The target was large ribosomal subunit protein uL22c from Nitzschia.

Target sequence: MMTQQYYKAIIKYVKMSPLKIRRVINQIRGCSYENALMIIRFLPYRATKPIWKLINSAVANAVYQKKLDKKKLFITQIFVNEGPKLKKLRFRAKGKTNKVLKPTSHITIALKEQI

Starting binder sequence: NDDEATEEEMIEAKKIISELIELLEIYKERMEEEGDDEEDIQQVQGIIEVLEELKGMKLSKRMIQILKTPLTIMKILLED

Predicted structure:
């Protein structure tokens, strides 16, 4: 029996490079949402925080908006794209400032109900 | 059916958890030596505390299988 419903969510402007995020999301692609949360719970990476937020928010919205059964939700897609770099100012000697570019990322997740 | 672990699986689970805790303690010690943010260090300590609690509990076969993933990752991370 094929699943009929799909929920997508995105978190934008995460202040972290895509590389750091990919090392976490590669471990959870294809897992149930419950297993994914348990795997990342025990990883010491900073990237687990935004991914944890995204998964929980996406599951809650999938249940609330689409009436999906949260016990059956799987992560069918999860990927990260490079976002714009953010300018930050840094003081230098002699009162000068420099611009420093900090990477950002956009993380997309797709949840599907397995029947 | 519940996915309850056998006695042999529970023995294996306790070894997995103990090894994972040991590796996380080493990782935390390196963070302390490098002067990492206290928030990040405390996050790792929180993981260790949850694992210590799990050592005293009956676990499902699913949980035991899940714990193998972070153990493998930590071994690679620390052992080169």
């Amino acid at each position: 029996m094929m699943t009929q419903q799909y929920y997508k969510a995105i978190i934008k402007y995460v202040k972290m490079s895509p590389l750091k995020i990919r090392r976490v999301i590669n471990q959870i692609r294809g897992c149930s949402y419950e297993n994914a949360l348990m795997i990342i719970r025990f990883l010491p990476y900073r990237a687990t925080k935004p991914i944890w937020k995204l998964i929980n928010s996406a599951v809650a919205n999938a249940v609330y908006q689409k009436k999906l059964d949260k016990k059956k939700l799987f992560i069918t897609q999860i990927f990260v794209n490079e976002g714009p770099k953010l300018k930050k100012l840094r003081f230098r000697a002699k009162g000068k400032t420099n611009k420093v570019l900090k990477p950002t990322s956009h993380i997309t997740i797709a949840l599907k109900e397995q029947i | 059916n519940d996915d309850e672990a056998t006695e042999e699986e529970m023995i294996e689970a306790k070894k997995i958890i103990s090894e994972l805790i040991e590796l996380l303690e080493i990782y935390k010690e390196r963070m302390e030596e490098e002067g990492d943010d206290e928030e990040d260090i405390q996050q790792v300590q929180g993981i260790i505390e949850v694992l210590e609690e799990l050592k005293g509990m009956k676990l499902s076969k699913r949980m035991i299988q899940i714990l193998k993933t972070p153990l493998t990752i930590m071994k690679i991370l620390l052992e080169d």

All structures were predicted, and computation rather than experiment decided whether a change strengthened binding, weakened it or left it alone.

## Variant 1: position 70

Changing the binder's proline 70 to methionine gave a variant that outperformed the starting design in silico by a large margin, and it became the incumbent. Pro70, in helix 3, had touched only target Phe42, whereas Met70 lay against Ile39, Phe42 and Leu43. The binder also shifted, bringing its Tyr27, Met31 and Glu34 to target Arg46, while its Asp40 lost a salt bridge to that arginine and its Leu51 and Leu54 left Phe42. The gain may have come from covering more hydrophobic surface, from removing a proline that strained the helix, or both.

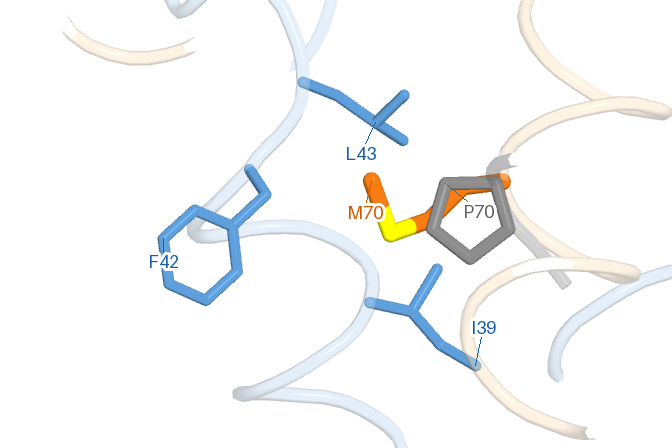
Proline 70 to methionine beside target Ile39, Phe42 and Leu43, with the old side chain gray, the new one orange and target residues blue. Only one of the repeated predictions is pictured each time, with dashes for its possible hydrogen bonds; only those that persist from model to model count as bonds in the text.

## Variant 2: position 50

With valine 50 changed to leucine, the binder matched the incumbent in silico, and the substitution was not kept. Either side chain reached from helix 2 to target Phe42, so the extra carbon found no new partner. Binder Tyr27 lost contact with target Arg46 at no evident cost.

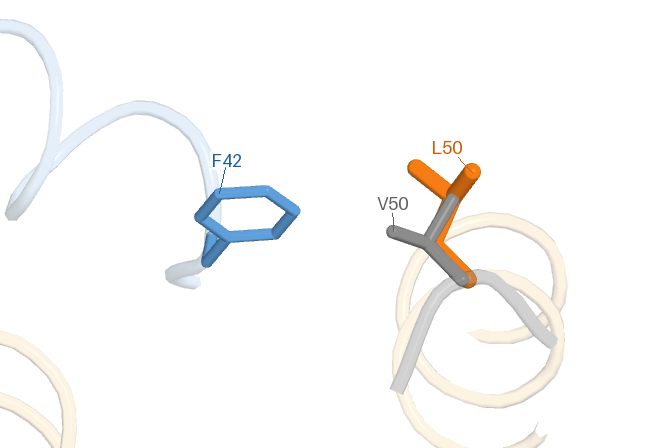
Valine 50 to leucine beside target Phe42.

## Variant 3: positions 36, 47, 66 and 73

This variant combined aspartate 36 to glutamate, isoleucine 47 to leucine, isoleucine 66 to leucine and isoleucine 73 to methionine. It underperformed severely in silico and yielded no reliable binding arrangement. In the incumbent, the loop residue Asp36 had paired with target Arg46. Binder Ile47 had rested on target Phe42 and Leu43, Ile66 on Met38 and Ile39, and Ile73 on Val24, Gln27 and Leu43. Each substitution preserved charge or hydrophobicity, suggesting that shape mattered, although no single one could be blamed.

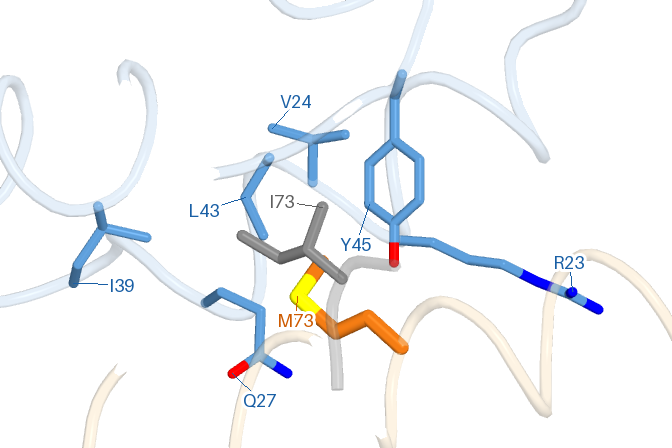
Isoleucine 73 to methionine near target Val24, Gln27 and Leu43.

## Variant 4: position 43

Shortening glutamine 43 to asparagine left the binder level with the incumbent in silico, and glutamine stayed. From helix 2, Gln43 had hydrogen-bonded to the backbone of target Leu43 and Tyr45 and leaned on Pro44 and Tyr45. The shorter amide kept only the bond to Tyr45, so the other contacts appeared dispensable.

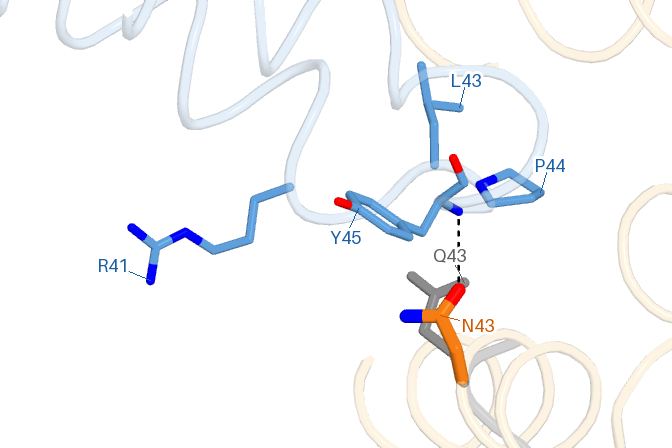
Glutamine 43 to asparagine beside target Leu43, Pro44 and Tyr45.

## Variant 5: position 76

The substitution of isoleucine 76 to leucine plainly underperformed in silico and was dropped. Near the end of helix 3, Ile76 had touched target Arg23 and Val24, but leucine reached only Arg23. Binder Glu79 also lost its backbone hydrogen bond to target Lys20, and Val50 and Tyr27 lost contacts, although Arg62 gained a salt bridge to target Glu34. Moving the side chain's branch point may have unsettled this end of the helix.

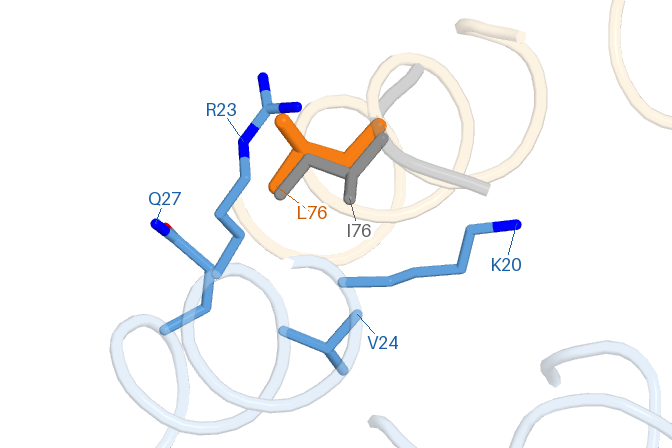
Isoleucine 76 to leucine near target Lys20, Arg23 and Val24.

## Variant 6: positions 34, 50, 76 and 77

Glutamate 34 to proline, valine 50 to isoleucine, isoleucine 76 to alanine and leucine 77 to serine together underperformed the incumbent heavily in silico. The complex could not be modelled with confidence. Proline could not replace the salt bridge from binder Glu34 to target Arg46, and it might have distorted helix 1. Alanine and serine stripped away much of the hydrophobic bulk that had faced target Arg23, Val24 and Ala47. Any of these losses could have contributed.

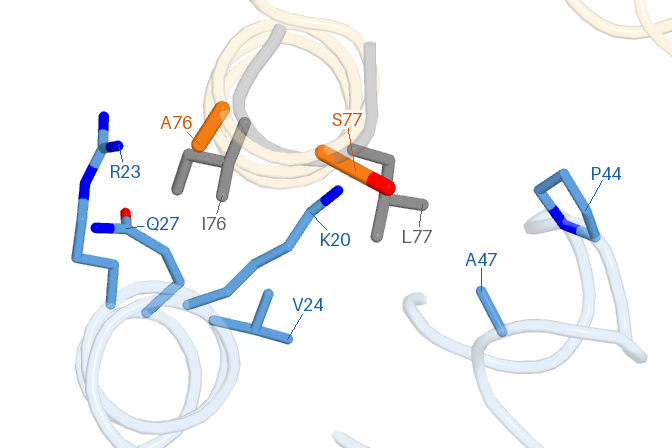
Leucine 77 to serine and isoleucine 76 to alanine, laid onto the earlier pose near target Arg23, Val24 and Ala47.

## Variant 7: position 80

Converting aspartate 80 to asparagine made no appreciable difference in silico, and the incumbent stood. Neither form of the binder's terminal residue held a lasting contact with the target, which probably explains why its charge mattered so little.

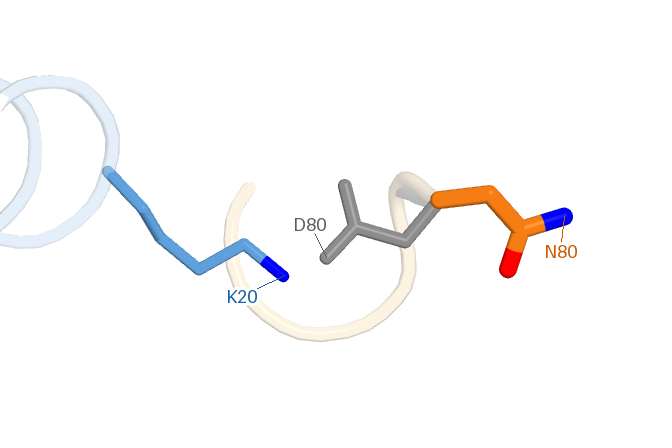
Aspartate 80 to asparagine, shown with target Lys20.

## Variant 8: positions 27, 63, 66 and 73

A variant bearing tyrosine 27 to phenylalanine, methionine 63 to isoleucine, isoleucine 66 to valine and isoleucine 73 to glutamate greatly underperformed in silico. It docked differently, with binder Ile63 and Val66 both on target Ile39 and Phe42, while Phe27 lacked the tyrosine's contacts with Pro44 and Arg46. Binder Glu73 gave up the isoleucine's packing for a salt bridge to target Arg23 and a hydrogen bond to Tyr45. These new interactions evidently did not make up for the original fit.

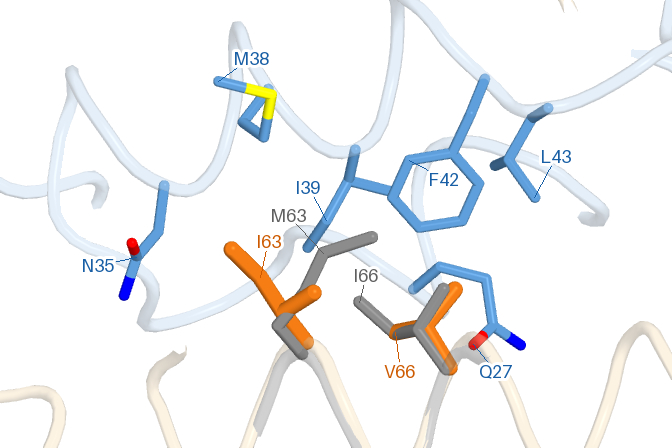
Isoleucine 66 to valine and methionine 63 to isoleucine near target Met38, Ile39 and Phe42, with the old binder laid onto the new pose.

## Variant 9: positions 47, 62, 73 and 79

Here the substitutions were isoleucine 47 to glycine, arginine 62 to isoleucine, isoleucine 73 to lysine and glutamate 79 to leucine. In silico the variant underperformed by a wide margin, with no dependable pose. Glycine removed a side chain that had covered target Phe42 and Leu43, and lysine put a charge where isoleucine had met Val24 and Leu43. The other replacements could not sustain the hydrogen bond to target Asn35 or the salt bridge to Arg23. Their separate costs remained unknown.

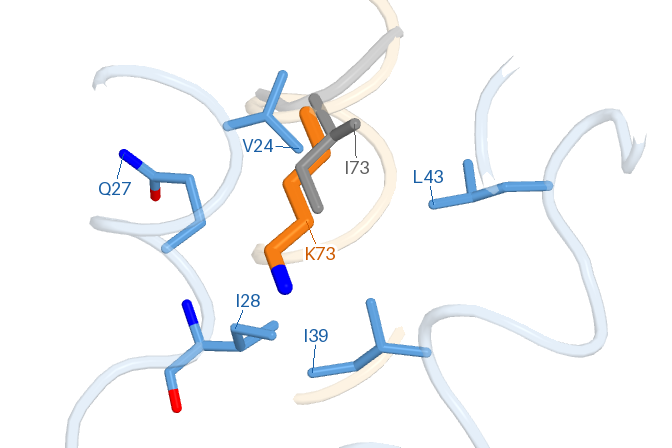
Isoleucine 73 to lysine, laid onto the earlier pose near target Val24, Gln27 and Leu43.

## Variant 10: positions 34, 62, 66 and 76

Combining glutamate 34 to lysine, arginine 62 to phenylalanine, isoleucine 66 to leucine and isoleucine 76 to threonine led to marked underperformance in silico. No trustworthy complex emerged. The binder had reversed a charge opposite target Arg46, lost its hydrogen-bond donor to Asn35, reshaped its contact with Met38 and Ile39, and placed a hydroxyl near Val24. The damage may have been cumulative.

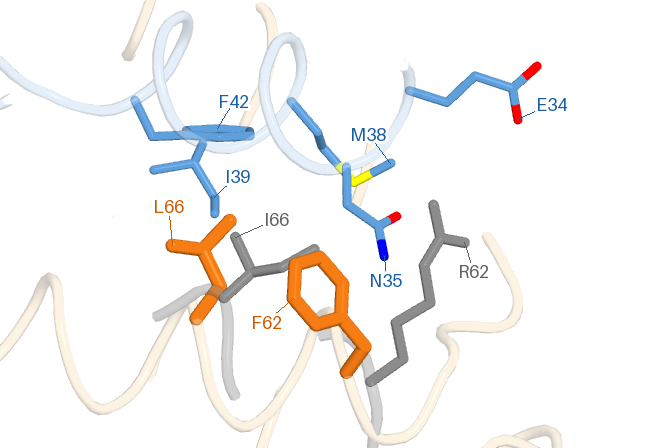
Isoleucine 66 to leucine and arginine 62 to phenylalanine near target Asn35, Met38 and Ile39.

## Variant 11: positions 23, 24, 50 and 70

Leucine 23 to glycine, leucine 24 to histidine, valine 50 to leucine and methionine 70 to serine together clearly outperformed the incumbent in silico. This variant became the new incumbent, and all four were carried forward.

In helix 1, binder His24 kept the leucine's contact with target Pro44 and added a hydrogen bond to the backbone of Phe42, while position 23 remained without a steady partner. Binder Ser70 hydrogen-bonded to the backbone of target Ile39 and still touched Leu43. Binder Leu50 stayed on target Phe42, now joined by Leu51, Leu54 and Met63, although Gln43 lost its bond to target Leu43.

A smaller residue at position 70 may have let the helices close around the aromatic ring, and methionine's bulk was evidently not essential. No one substitution could be credited, though Leu50 alone had earlier been neutral.

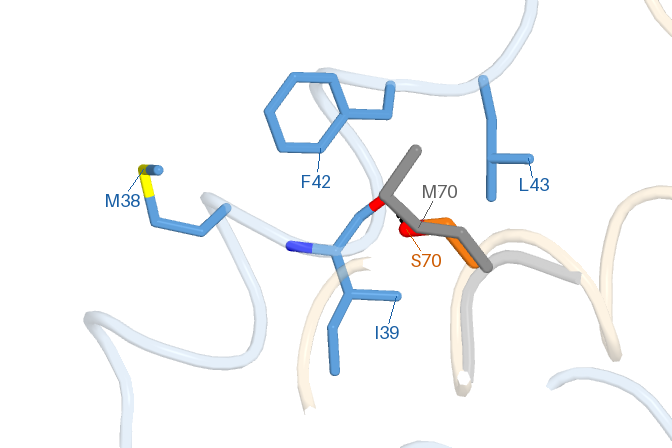
Methionine 70 to serine beside target Ile39, Phe42 and Leu43.

## Variant 12: position 66

Changing isoleucine 66 to histidine produced a tie in silico, so the incumbent was retained. Histidine kept the contacts with target Met38 and Ile39, gave up Phe42, and both touched and hydrogen-bonded to Asn35. At this border between polar and hydrophobic surface, the gain and loss may have balanced.

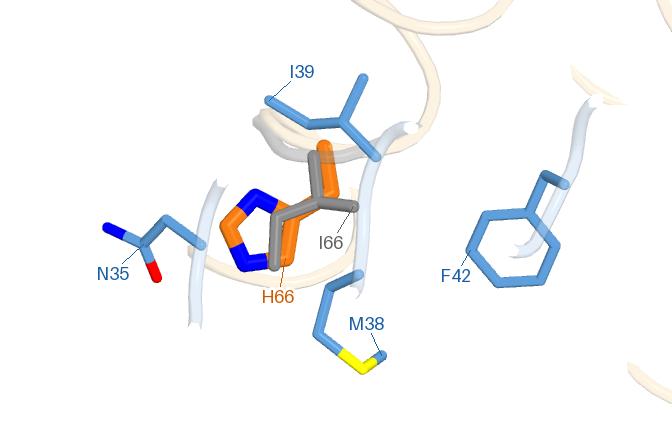
Isoleucine 66 to histidine beside target Asn35, Met38, Ile39 and Phe42.

## Variant 13: positions 34, 47, 67 and 73

With glutamate 34 to arginine, isoleucine 47 to aspartate, leucine 67 to isoleucine and isoleucine 73 to glutamate, the binder drastically underperformed in silico. Its placement on the target became uncertain. Both isoleucines had touched target Leu43, and burying carboxylates there would be expected to carry a steep cost in lost hydration. The charge reversal opposite target Arg46 and the altered branching beside Phe42 could also have contributed.

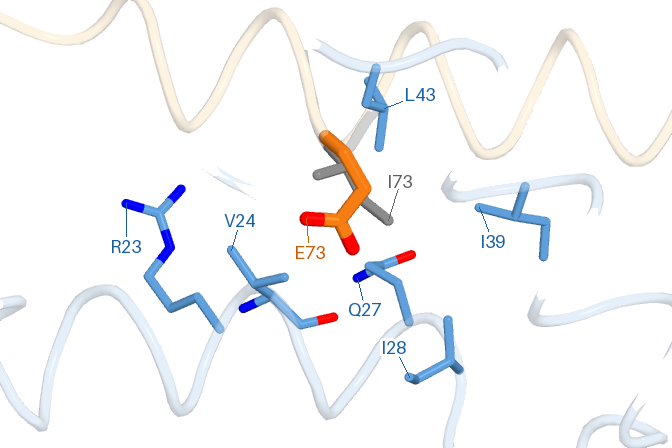
Isoleucine 73 to glutamate, laid onto the earlier pose near target Val24, Gln27 and Leu43.

## Variant 14: position 79

The substitution of glutamate 79 to methionine performed on a par with the incumbent in silico and was not adopted. The salt bridge from the binder's tail to target Arg23 disappeared, but the backbone hydrogen bond to Lys20 survived, and binder Ile76 picked up target Val24. An ion pair at the edge of an interface competes with water, so this one may have been worth little.

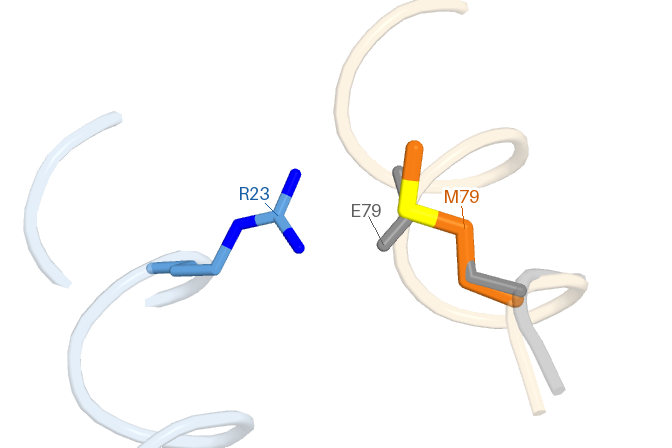
Glutamate 79 to methionine beside target Arg23.

## Variant 15: position 66

Trimming isoleucine 66 to valine neither outperformed nor underperformed the incumbent in silico, and isoleucine remained. Valine reached the same target residues, Met38, Ile39 and Phe42. Its tolerance here suggested that it had not been the main problem in variant 8, although the background differed.

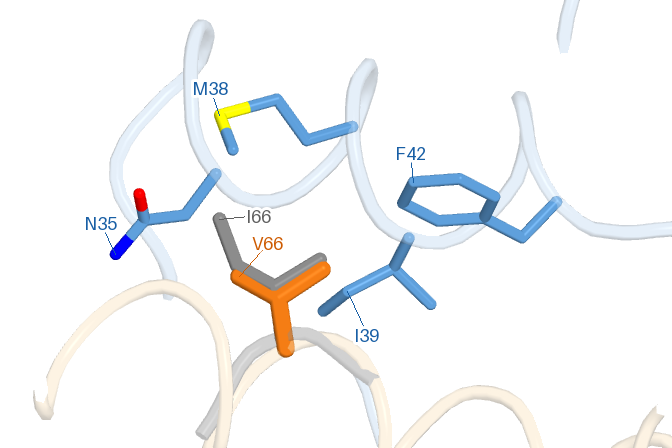
Isoleucine 66 to valine beside target Met38, Ile39 and Phe42.

## Variant 16: positions 15, 34, 43 and 70

Lysine 15 to arginine, glutamate 34 to arginine, glutamine 43 to asparagine and serine 70 to alanine together drew even with the incumbent in silico. None was kept. Binder position 15 made no stable contact, and Asn43 preserved the bond to the backbone of target Tyr45. Binder Arg34 forfeited the salt bridge to target Arg46, and Met31 and Asp36 stopped packing there as Asp40 moved in. Binder Ala70 merely grazed target Ile39, Phe42 and Leu43. Neither the Glu34 salt bridge nor the serine's hydrogen bond therefore seemed indispensable.

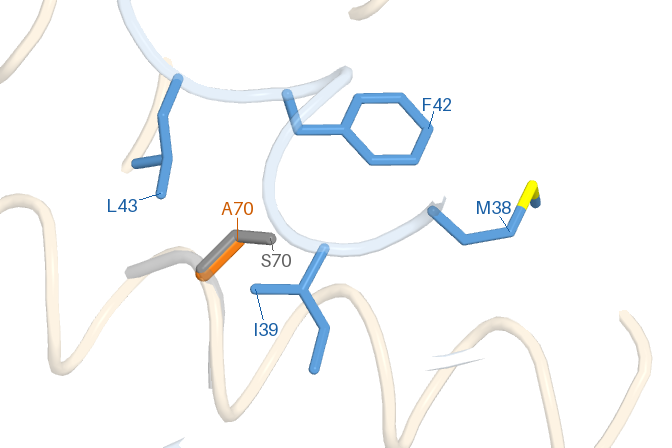
Serine 70 to alanine near target Ile39, Phe42 and Leu43.

## Variant 17: position 67

Exchanging leucine 67 for methionine left performance essentially unchanged in silico, and the incumbent held. Both side chains reached from helix 3 to target Phe42, which apparently accepted a flexible hydrophobic chain as readily as a branched one.

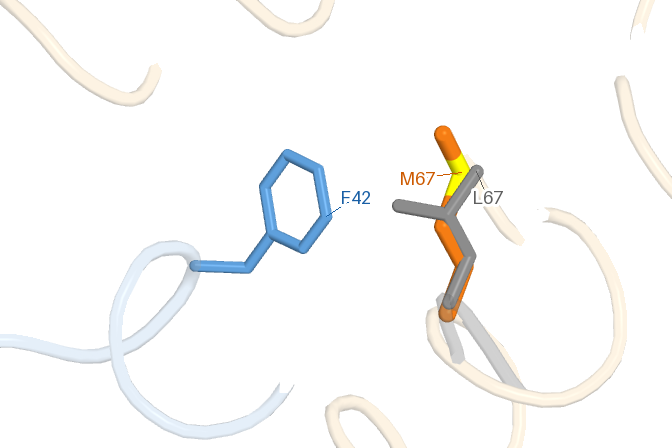
Leucine 67 to methionine beside target Phe42.

## Variant 18: positions 44, 47, 51 and 69

This variant carried valine 44 to proline, isoleucine 47 to phenylalanine, leucine 51 to tyrosine and threonine 69 to valine. It underperformed badly in silico, and no convincing docked structure was found. Binder Val44 had touched target Pro44, and Thr69 had touched Gln27 and Ile39. The new proline may have bent helix 2, while the two aromatic rings may have crowded the space that Ile47 and Leu51 had filled around target Phe42.

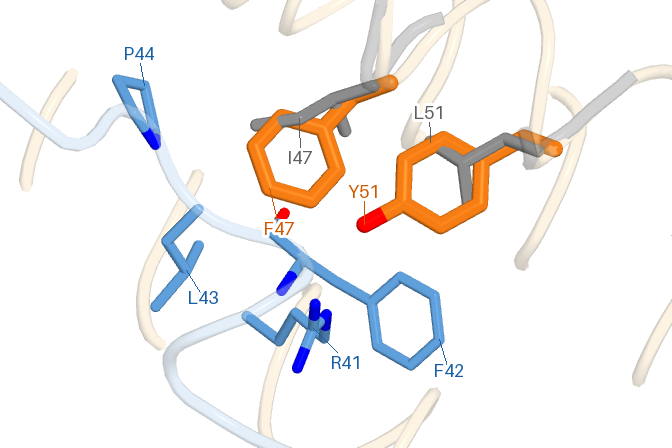
Isoleucine 47 to phenylalanine and leucine 51 to tyrosine, laid onto the earlier pose near target Phe42 and Leu43.

## Variant 19: positions 20, 50, 51 and 79

Leucine 20 to tryptophan, leucine 50 to isoleucine, leucine 51 to valine and glutamate 79 to aspartate jointly underperformed the incumbent by far in silico. Binder Trp20 lay against target Phe42, which leucine had only brushed, and Val51 stayed on the ring, but Ile50 lost it. Binder Asp79 held neither target Lys20 nor Arg23. In helix 1, His24 and Tyr27 moved from target Pro44 to Tyr45, and Met31 left Arg46. The bulky tryptophan may have displaced that helix, though it was never tested alone.

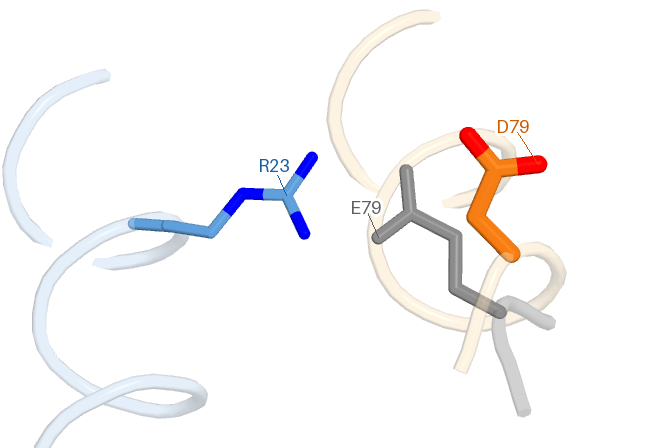
Glutamate 79 to aspartate beside target Arg23.

## The resulting design

Variant 11 was the best overall. It differed from the start by Gly23, His24, Leu50 and Ser70, greatly outperformed it in silico, and had a confidently predicted interface.

Final binder sequence: NDDEATEEEMIEAKKIISELIEGHEIYKERMEEEGDDEEDIQQVQGIIELLEELKGMKLSKRMIQILKTSLTIMKILLED

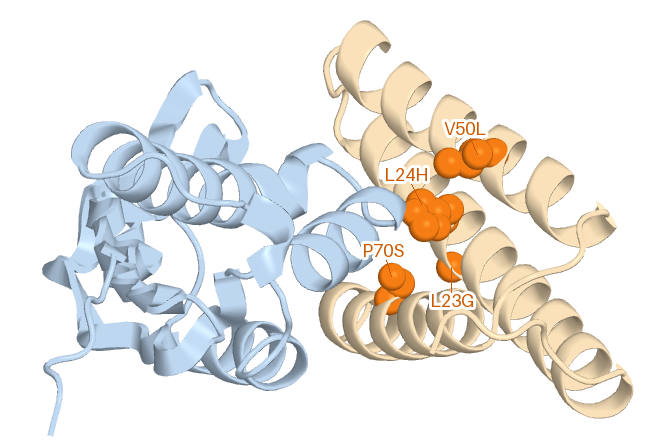
The final complex, with the target pale blue, the binder pale orange and side chains that differ from the start as orange spheres.

## What the predictions favor

The predictions favored surrounding target Phe42 and its neighbors Met38, Ile39 and Leu43 with medium-sized hydrophobic side chains, supplied by binder positions 47, 50, 51, 54, 63, 66 and 67. Position 66 also accepted valine or histidine, and position 67 methionine. Position 70 was better without proline: methionine helped on its own, and serine or alanine served in combination with other changes. The best design also had histidine at position 24, against target Pro44 and bonded to the backbone of Phe42.

Isoleucine was the preferred choice at binder position 76, beside target Arg23, and the safest at 47 and 73. Every variant that replaced either of the latter pair fared far worse, though always with other substitutions present. Acidic residues at binder positions 34, 36 and 79 complemented target Arg46 and Arg23, but the salt bridges from 34 and 79 appeared optional. The predictions argued against charges facing the hydrophobic patch, added aromatic bulk around target Phe42, prolines within the binder's helices, and reshaping several close-packed contacts at once.